# Tuning a Minibinder Against a TusA Family Sulfurtransferase

The target is a sulfurtransferase TusA family protein from a Chlorobiaceae bacterium.

Target sequence: MKKQLQYTVNRIDLRGVTCPVNAVRVKQAVVALGDDELVEVILDAGESLIQAVRSINDAGFRIISSEQLDNAVAIIVGKARKIEGVG

Starting minibinder: SEALERLRDLVVNFRILARAASIEGLKYARSDREEVEELMRDARRLGFSREEIVRAFERVLEEDFPEEVKRFFRSILHQ

The predicted pose of the binder on its target:
Amino acid sequence: MKKQLQYTVNRIDLRGVTCPVNAVRVKQAVVALGDDELVEVILDAGESLIQAVRSINDAGFRIISSEQLDNAVAIIVGKARKIEGVG
Amino acid sequence: SEALERLRDLVVNFRILARAASIEGLKYARSDREEVEELMRDARRLGFSREEIVRAFERVLEEDFPEEVKRFFRSILHQ
Repeated sequence: MKKQLQYTVNRIDLRGVTCPVNAVRVKQAVVALGDDELVEVILDAGESLIQAVRSINDAGFRIISSEQLDNAVAIIVGKARKIEGVG
Repeated sequence: SEALERLRDLVVNFRILARAASIEGLKYARSDREEVEELMRDARRLGFSREEIVRAFERVLEEDFPEEVKRFFRSILHQ
């Protein structure tokens, strides 16, 4: 199985940015990524986070991990990744 | 393997919902319920049994979350 190297290339703080602008900005940042690149996005918790997560998943992107930052959530997002050589 | 990686993605999504509820309280309980149910449907489409899905999501709730949040999400998993 060939391992893919992924790394975070940017950090975008979207606290204070409401729906739907926050979801649009996350999608734009992820579209700009190379296949092995990730972006860290900080979002306010609540309905806007739930909707942003749904929008990211609907776009076919992957949320790799998350971490709580006080009253916000930081998510790591990347493009869908092909799994080559996996048997 | 691919199904397992996809299930791990769904588990990450579930953790985000639990974390958000820990921060905001259960203000968005209806939206949380709907999203968890969709995650479970997605996992079933991958071929996992309900028991496997509940076990995977329950493991998230072993992390440090408020008791009221744990009870709420468990109620959805075991409805």

All structures and outcomes here were computed rather than measured, so every statement about binding is a prediction from a modelled interface.

## 1. N13D

The starting design served as the first template, the best design so far, on which each variant was built. Its Asn13, in the first helix, formed a hydrogen bond with target Asn57. With N13D, the modelled interaction became far weaker, and the binder could not be placed reliably. Aspartate has nearly the shape of asparagine but is charged and cannot donate a side-chain hydrogen bond, so the site probably favored a neutral donor.

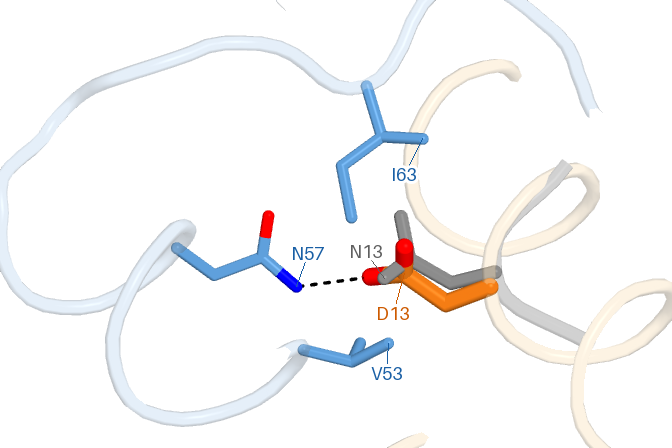
N13D near target Val53, Asn57 and Ile63, with the old side chain gray, the new one orange and the target's residues blue. Each close-up shows one of several predicted models, with close polar atoms joined by dashes; the discussion ignores those that don't recur across predictions.

## 2. I16G

I16G removed a first-helix side chain that nestled among target Leu49, Ile63, Ser66 and Ile75. The variant badly underperformed the template in silico, and its position on the target was uncertain. Glycine presumably left this mostly hydrophobic patch unfilled, and its flexibility may also have loosened the helix.

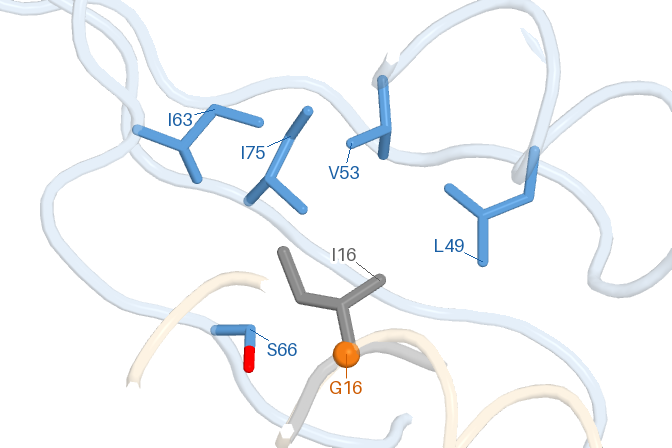
I16G, laid onto the template's pose, with target Leu49, Val53, Ile63, Ser66 and Ile75.

## 3. I23A

Farther along the same helix, binder Ile23 rested against target Ala45, Gln68 and Asn71. I23A proved far inferior by the score and gave no dependable binding mode. Alanine suits helices well, so the likelier problem was that a single methyl group could not cover the surface that isoleucine had.

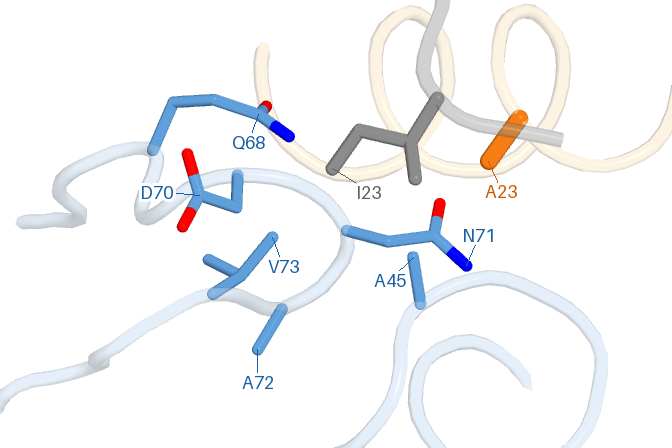
I23A with target Ala45, Gln68, Asp70, Asn71, Ala72 and Val73.

## 4. D9N

D9N neutralized binder Asp9, which formed a salt bridge from the first helix to target Arg62. The modelled interaction weakened sharply, leaving no trustworthy arrangement of the two chains. Because asparagine preserves the size of aspartate, the negative charge was probably what mattered opposite the arginine.

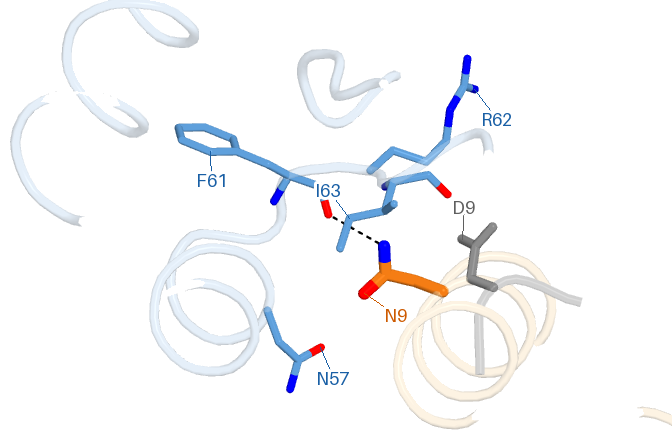
D9N with target Asn57, Phe61, Arg62 and Ile63.

## 5. E5S

Near the binder's N-terminus, Glu5 lay against target Ile83. E5S left the modelled interaction essentially unchanged, and the template was retained. Ser5 formed a hydrogen bond with target Arg81, while binder Glu2 also lost touch with Ile83. The new polar contact may have offset the lost packing.

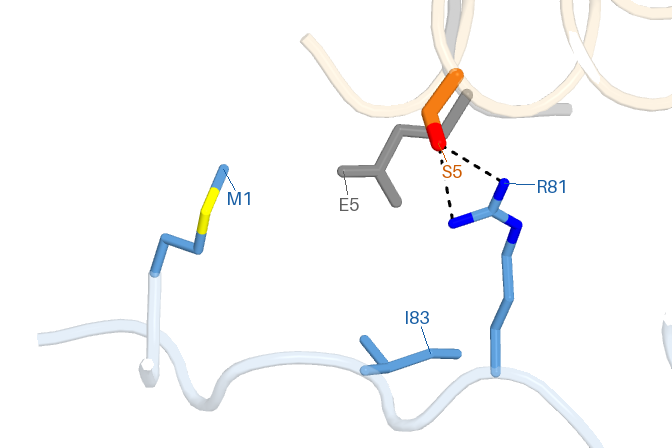
E5S with target Met1, Arg81 and Ile83.

## 6. I23H

I23H put an imidazole ring where binder Ile23 met target Ala45, Gln68 and Asn71. By the score, this variant was greatly inferior, and no reliable complex emerged. Together with I23A, it suggested that the site needed both bulk and an aliphatic shape, which a flat, polar ring did not supply.

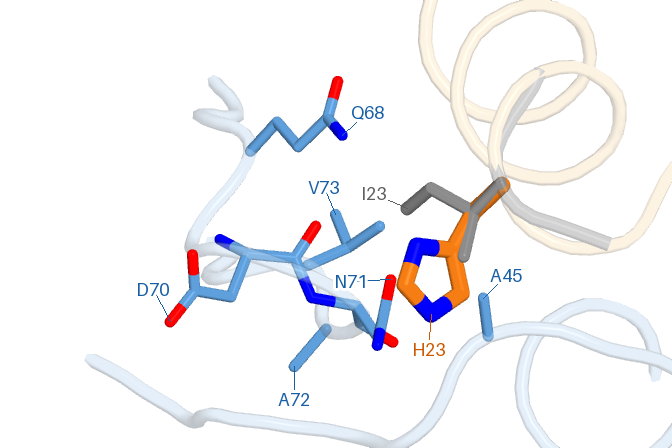
I23H, laid onto the template's pose, with target Ala45, Gln68, Asp70, Asn71, Ala72 and Val73.

## 7. L17M

Binder Leu17, in the first helix, leaned on target Ile50. L17M produced a much weaker modelled interaction, with the binder's placement in doubt. Methionine is also hydrophobic, but it is unbranched and more flexible, and it may have fitted less snugly. The single original contact did little to explain so large a loss.

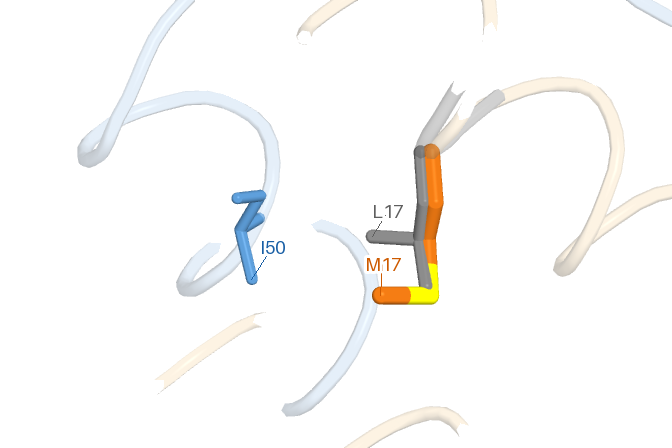
L17M beside target Ile50.

## 8. R15F

R15F replaced a first-helix arginine that only grazed target Ser66. In silico, the variant underperformed by a wide margin and lacked a well-defined position on the target. A rigid, nonpolar ring may have suited this polar edge poorly, although such a marginal contact could not account for the size of the effect.

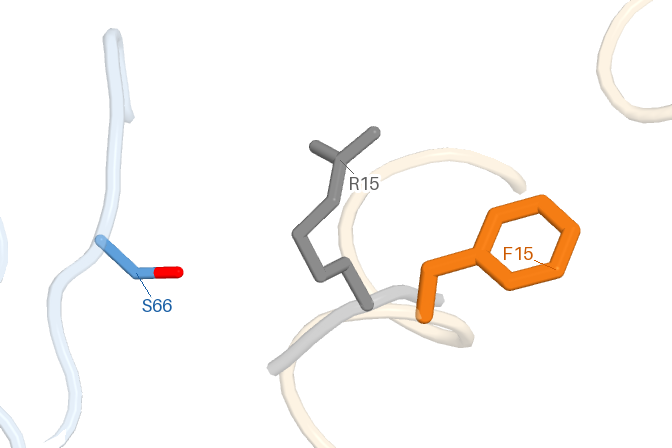
R15F beside target Ser66.

## 9. S22A

Binder Ser22, in the first helix, had no lasting contact with the target. S22A strengthened the modelled interaction, and this variant became the template. Ala22 made no consistent contact either, but binder Arg19 gained a hydrogen bond to the backbone of target Ser66 and moved off Gln68. Alanine favors helices more than serine does, so the benefit may have come indirectly, from a steadier helix.

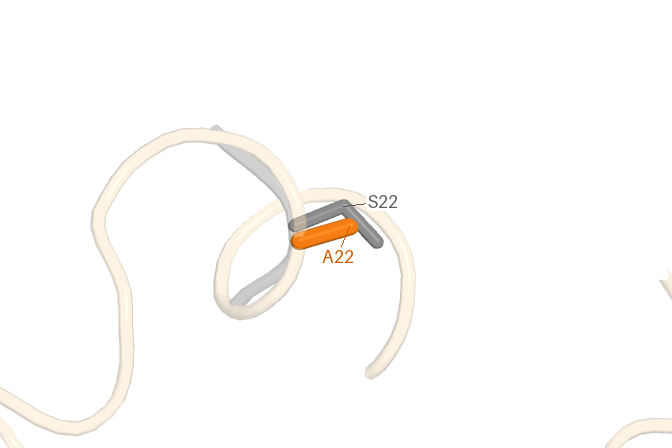
S22A, with no target residue close enough to be drawn.

## 10. E5A

In the new template, binder Glu5 formed a salt bridge with target Arg81. E5A was inferior by the score and was dropped. Ala5 kept only a backbone hydrogen bond to Arg81, and binder Leu17 lost its contact with target Ile50. Since serine had been tolerated on the earlier template, this position seemed to benefit from a polar side chain, though not necessarily a charged one.

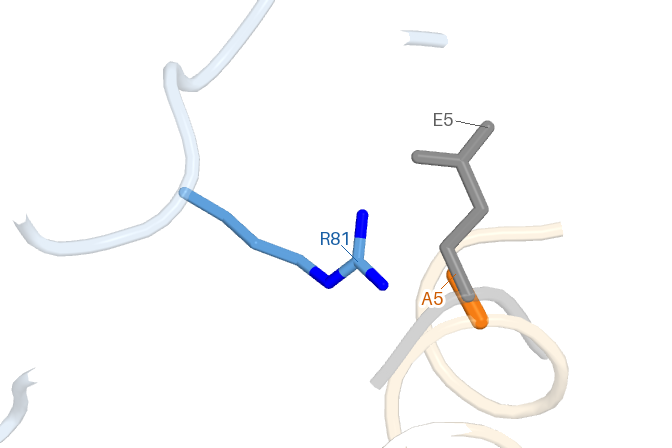
E5A beside target Arg81.

## 11. R19Q

Binder Arg19, in the first helix, was hydrogen-bonded to target Ser66, including its backbone. The R19Q variant outperformed the template in silico and replaced it, carrying S22A along.

Gln19 kept a hydrogen bond to Ser66 and settled against target Gln68. Binder Ile23 and Glu24 gained contacts with target Ala72 and Gly46, respectively. Meanwhile, binder Ala20 left target Ala45, binder Ser31 lost its hydrogen bond to target Glu47, and binder Glu35 no longer packed against target Arg54. The shorter, neutral side chain may have let the first helix sit more closely, though so many shifts obscured the cause.

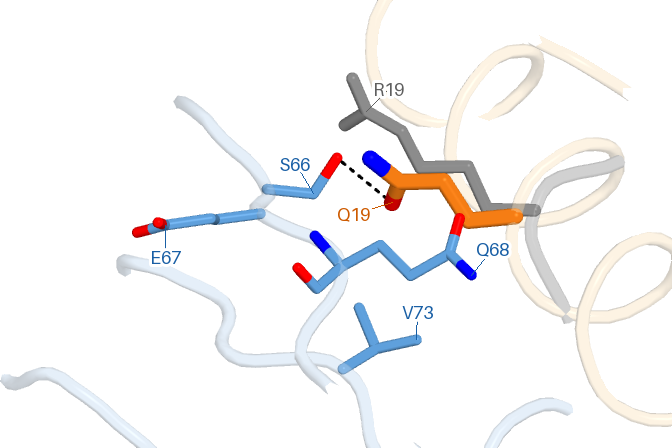
R19Q with target Ser66, Glu67, Gln68 and Val73.

## 12. Y28H

Tyr28, in the loop after the binder's first helix, now only brushed target Gly46 and Glu47. Y28H performed about as well as the template in silico and was not adopted. His28 lay against Glu47, suggesting that either ring could serve at this peripheral site.

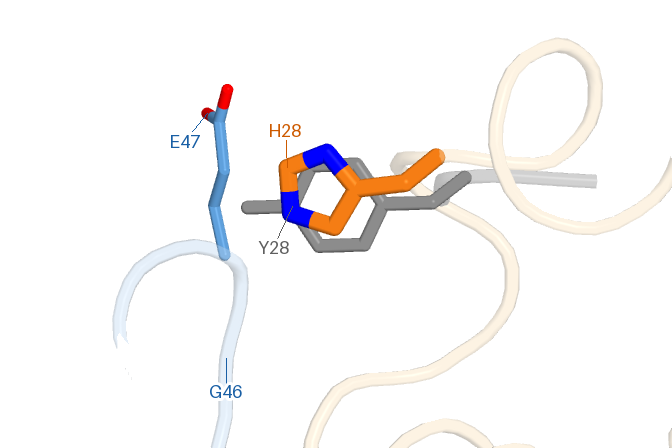
Y28H with target Gly46 and Glu47.

## 13. R15T

R15T shortened binder Arg15, which was still in only faint contact with target Ser66. The modelled interaction got weaker, so arginine stayed. Thr15 touched Ser66 just as lightly, and binder Ser31 regained its hydrogen bond to target Glu47, so the contacts did not explain the decline. Both threonine and phenylalanine lack the charge and flexible reach of arginine and favor helices less, any of which could have contributed.

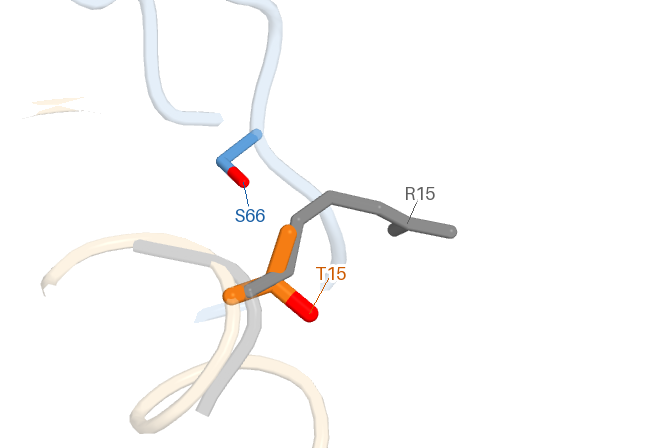
R15T beside target Ser66.

## 14. E35K

In the binder's second helix, Glu35 formed a salt bridge with target Arg54. Reversing its charge with E35K was a draw by the score, and the template stood. Lys35 gave up the salt bridge and lay against target Ile50. The ion pair was apparently dispensable, perhaps because the hydrocarbon part of lysine supplied compensating contact.

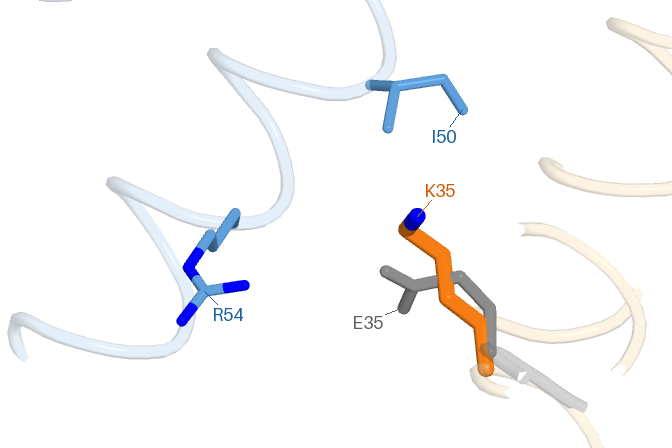
E35K with target Ile50 and Arg54.

## 15. E24T

Binder Glu24, late in the first helix, contacted target Ala45 and Gly46. After E24T the modelled interaction held roughly level, and the mutation was not carried forward. Thr24 touched only Ala45, suggesting that neither the charge nor the Gly46 contact contributed much.

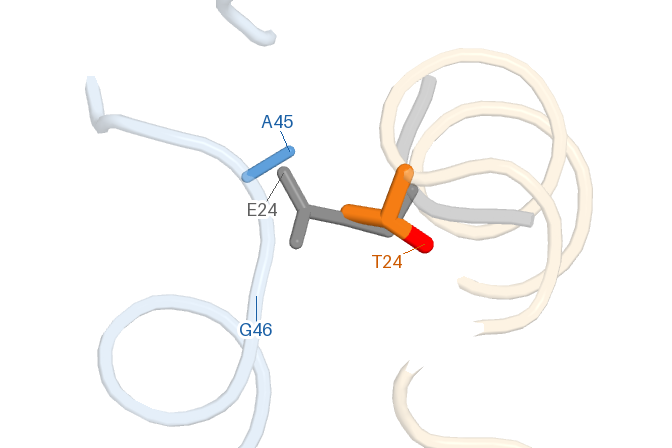
E24T with target Ala45 and Gly46.

## 16. E35F

E35F placed an aromatic ring where binder Glu35 paired with target Arg54. This variant was superior by the score and became the template. Phe35 spread over target Ile50, Val53 and Arg54, while binder Glu38 picked up a salt bridge to Arg54. The ring probably covered more hydrophobic surface than glutamate or lysine could, while the arginine still had an acidic partner.

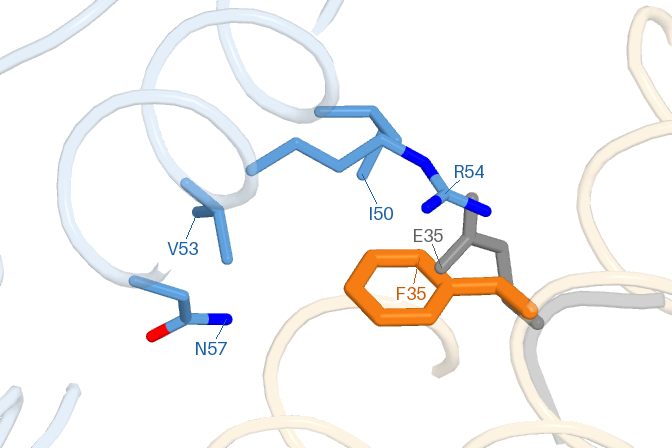
E35F with target Ile50, Val53, Arg54 and Asn57.

## What the target wants from a binder

The best design combined S22A, R19Q and E35F. It far outperformed the starting design in silico, and its interface was predicted with confidence.

Final minibinder: SEALERLRDLVVNFRILAQAAAIEGLKYARSDREFVEELMRDARRLGFSREEIVRAFERVLEEDFPEEVKRFFRSILHQ

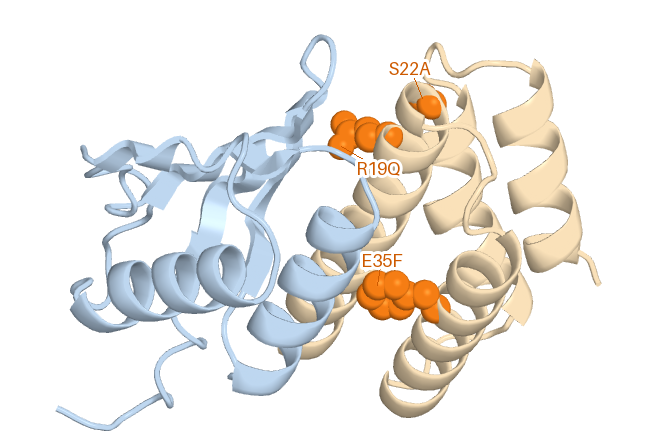
The final complex, with the target pale blue, the binder pale orange and the side chains that differ from the start as orange spheres.

The predictions favored a first helix anchored by branched hydrophobic side chains. Binder Ile16 covered target Leu49, Val53, Ile63, Ser66 and Ile75, binder Leu17 met target Ile50, and binder Ile23 fitted against target Ala45, Gln68, Asn71 and Ala72. Binder Val12, never varied, lay along target residues 63 to 65. From the second helix, an aromatic ring at position 35 extended this packing across target Ile50, Val53 and Arg54.

Around that core, the models favored specific polar partners: an acid at binder position 9 for target Arg62, a neutral amide at 13 for target Asn57, and a polar group at 5 for target Arg81. Glutamine was preferred at 19 and arginine at 15, and both were hydrogen-bonded to target Ser66 in the final model. Alanine was preferred to serine at 22, away from the target, while positions 24 and 28 each tolerated the one substitution tried.

The predictions argued against shrinking the binder's hydrophobic anchors, putting histidine at 23, neutralizing Asp9, making position 13 acidic, stripping the polar group from position 5, or replacing Arg15 with phenylalanine or threonine. Even the mild-looking exchange of leucine for methionine at 17 carried a large predicted cost.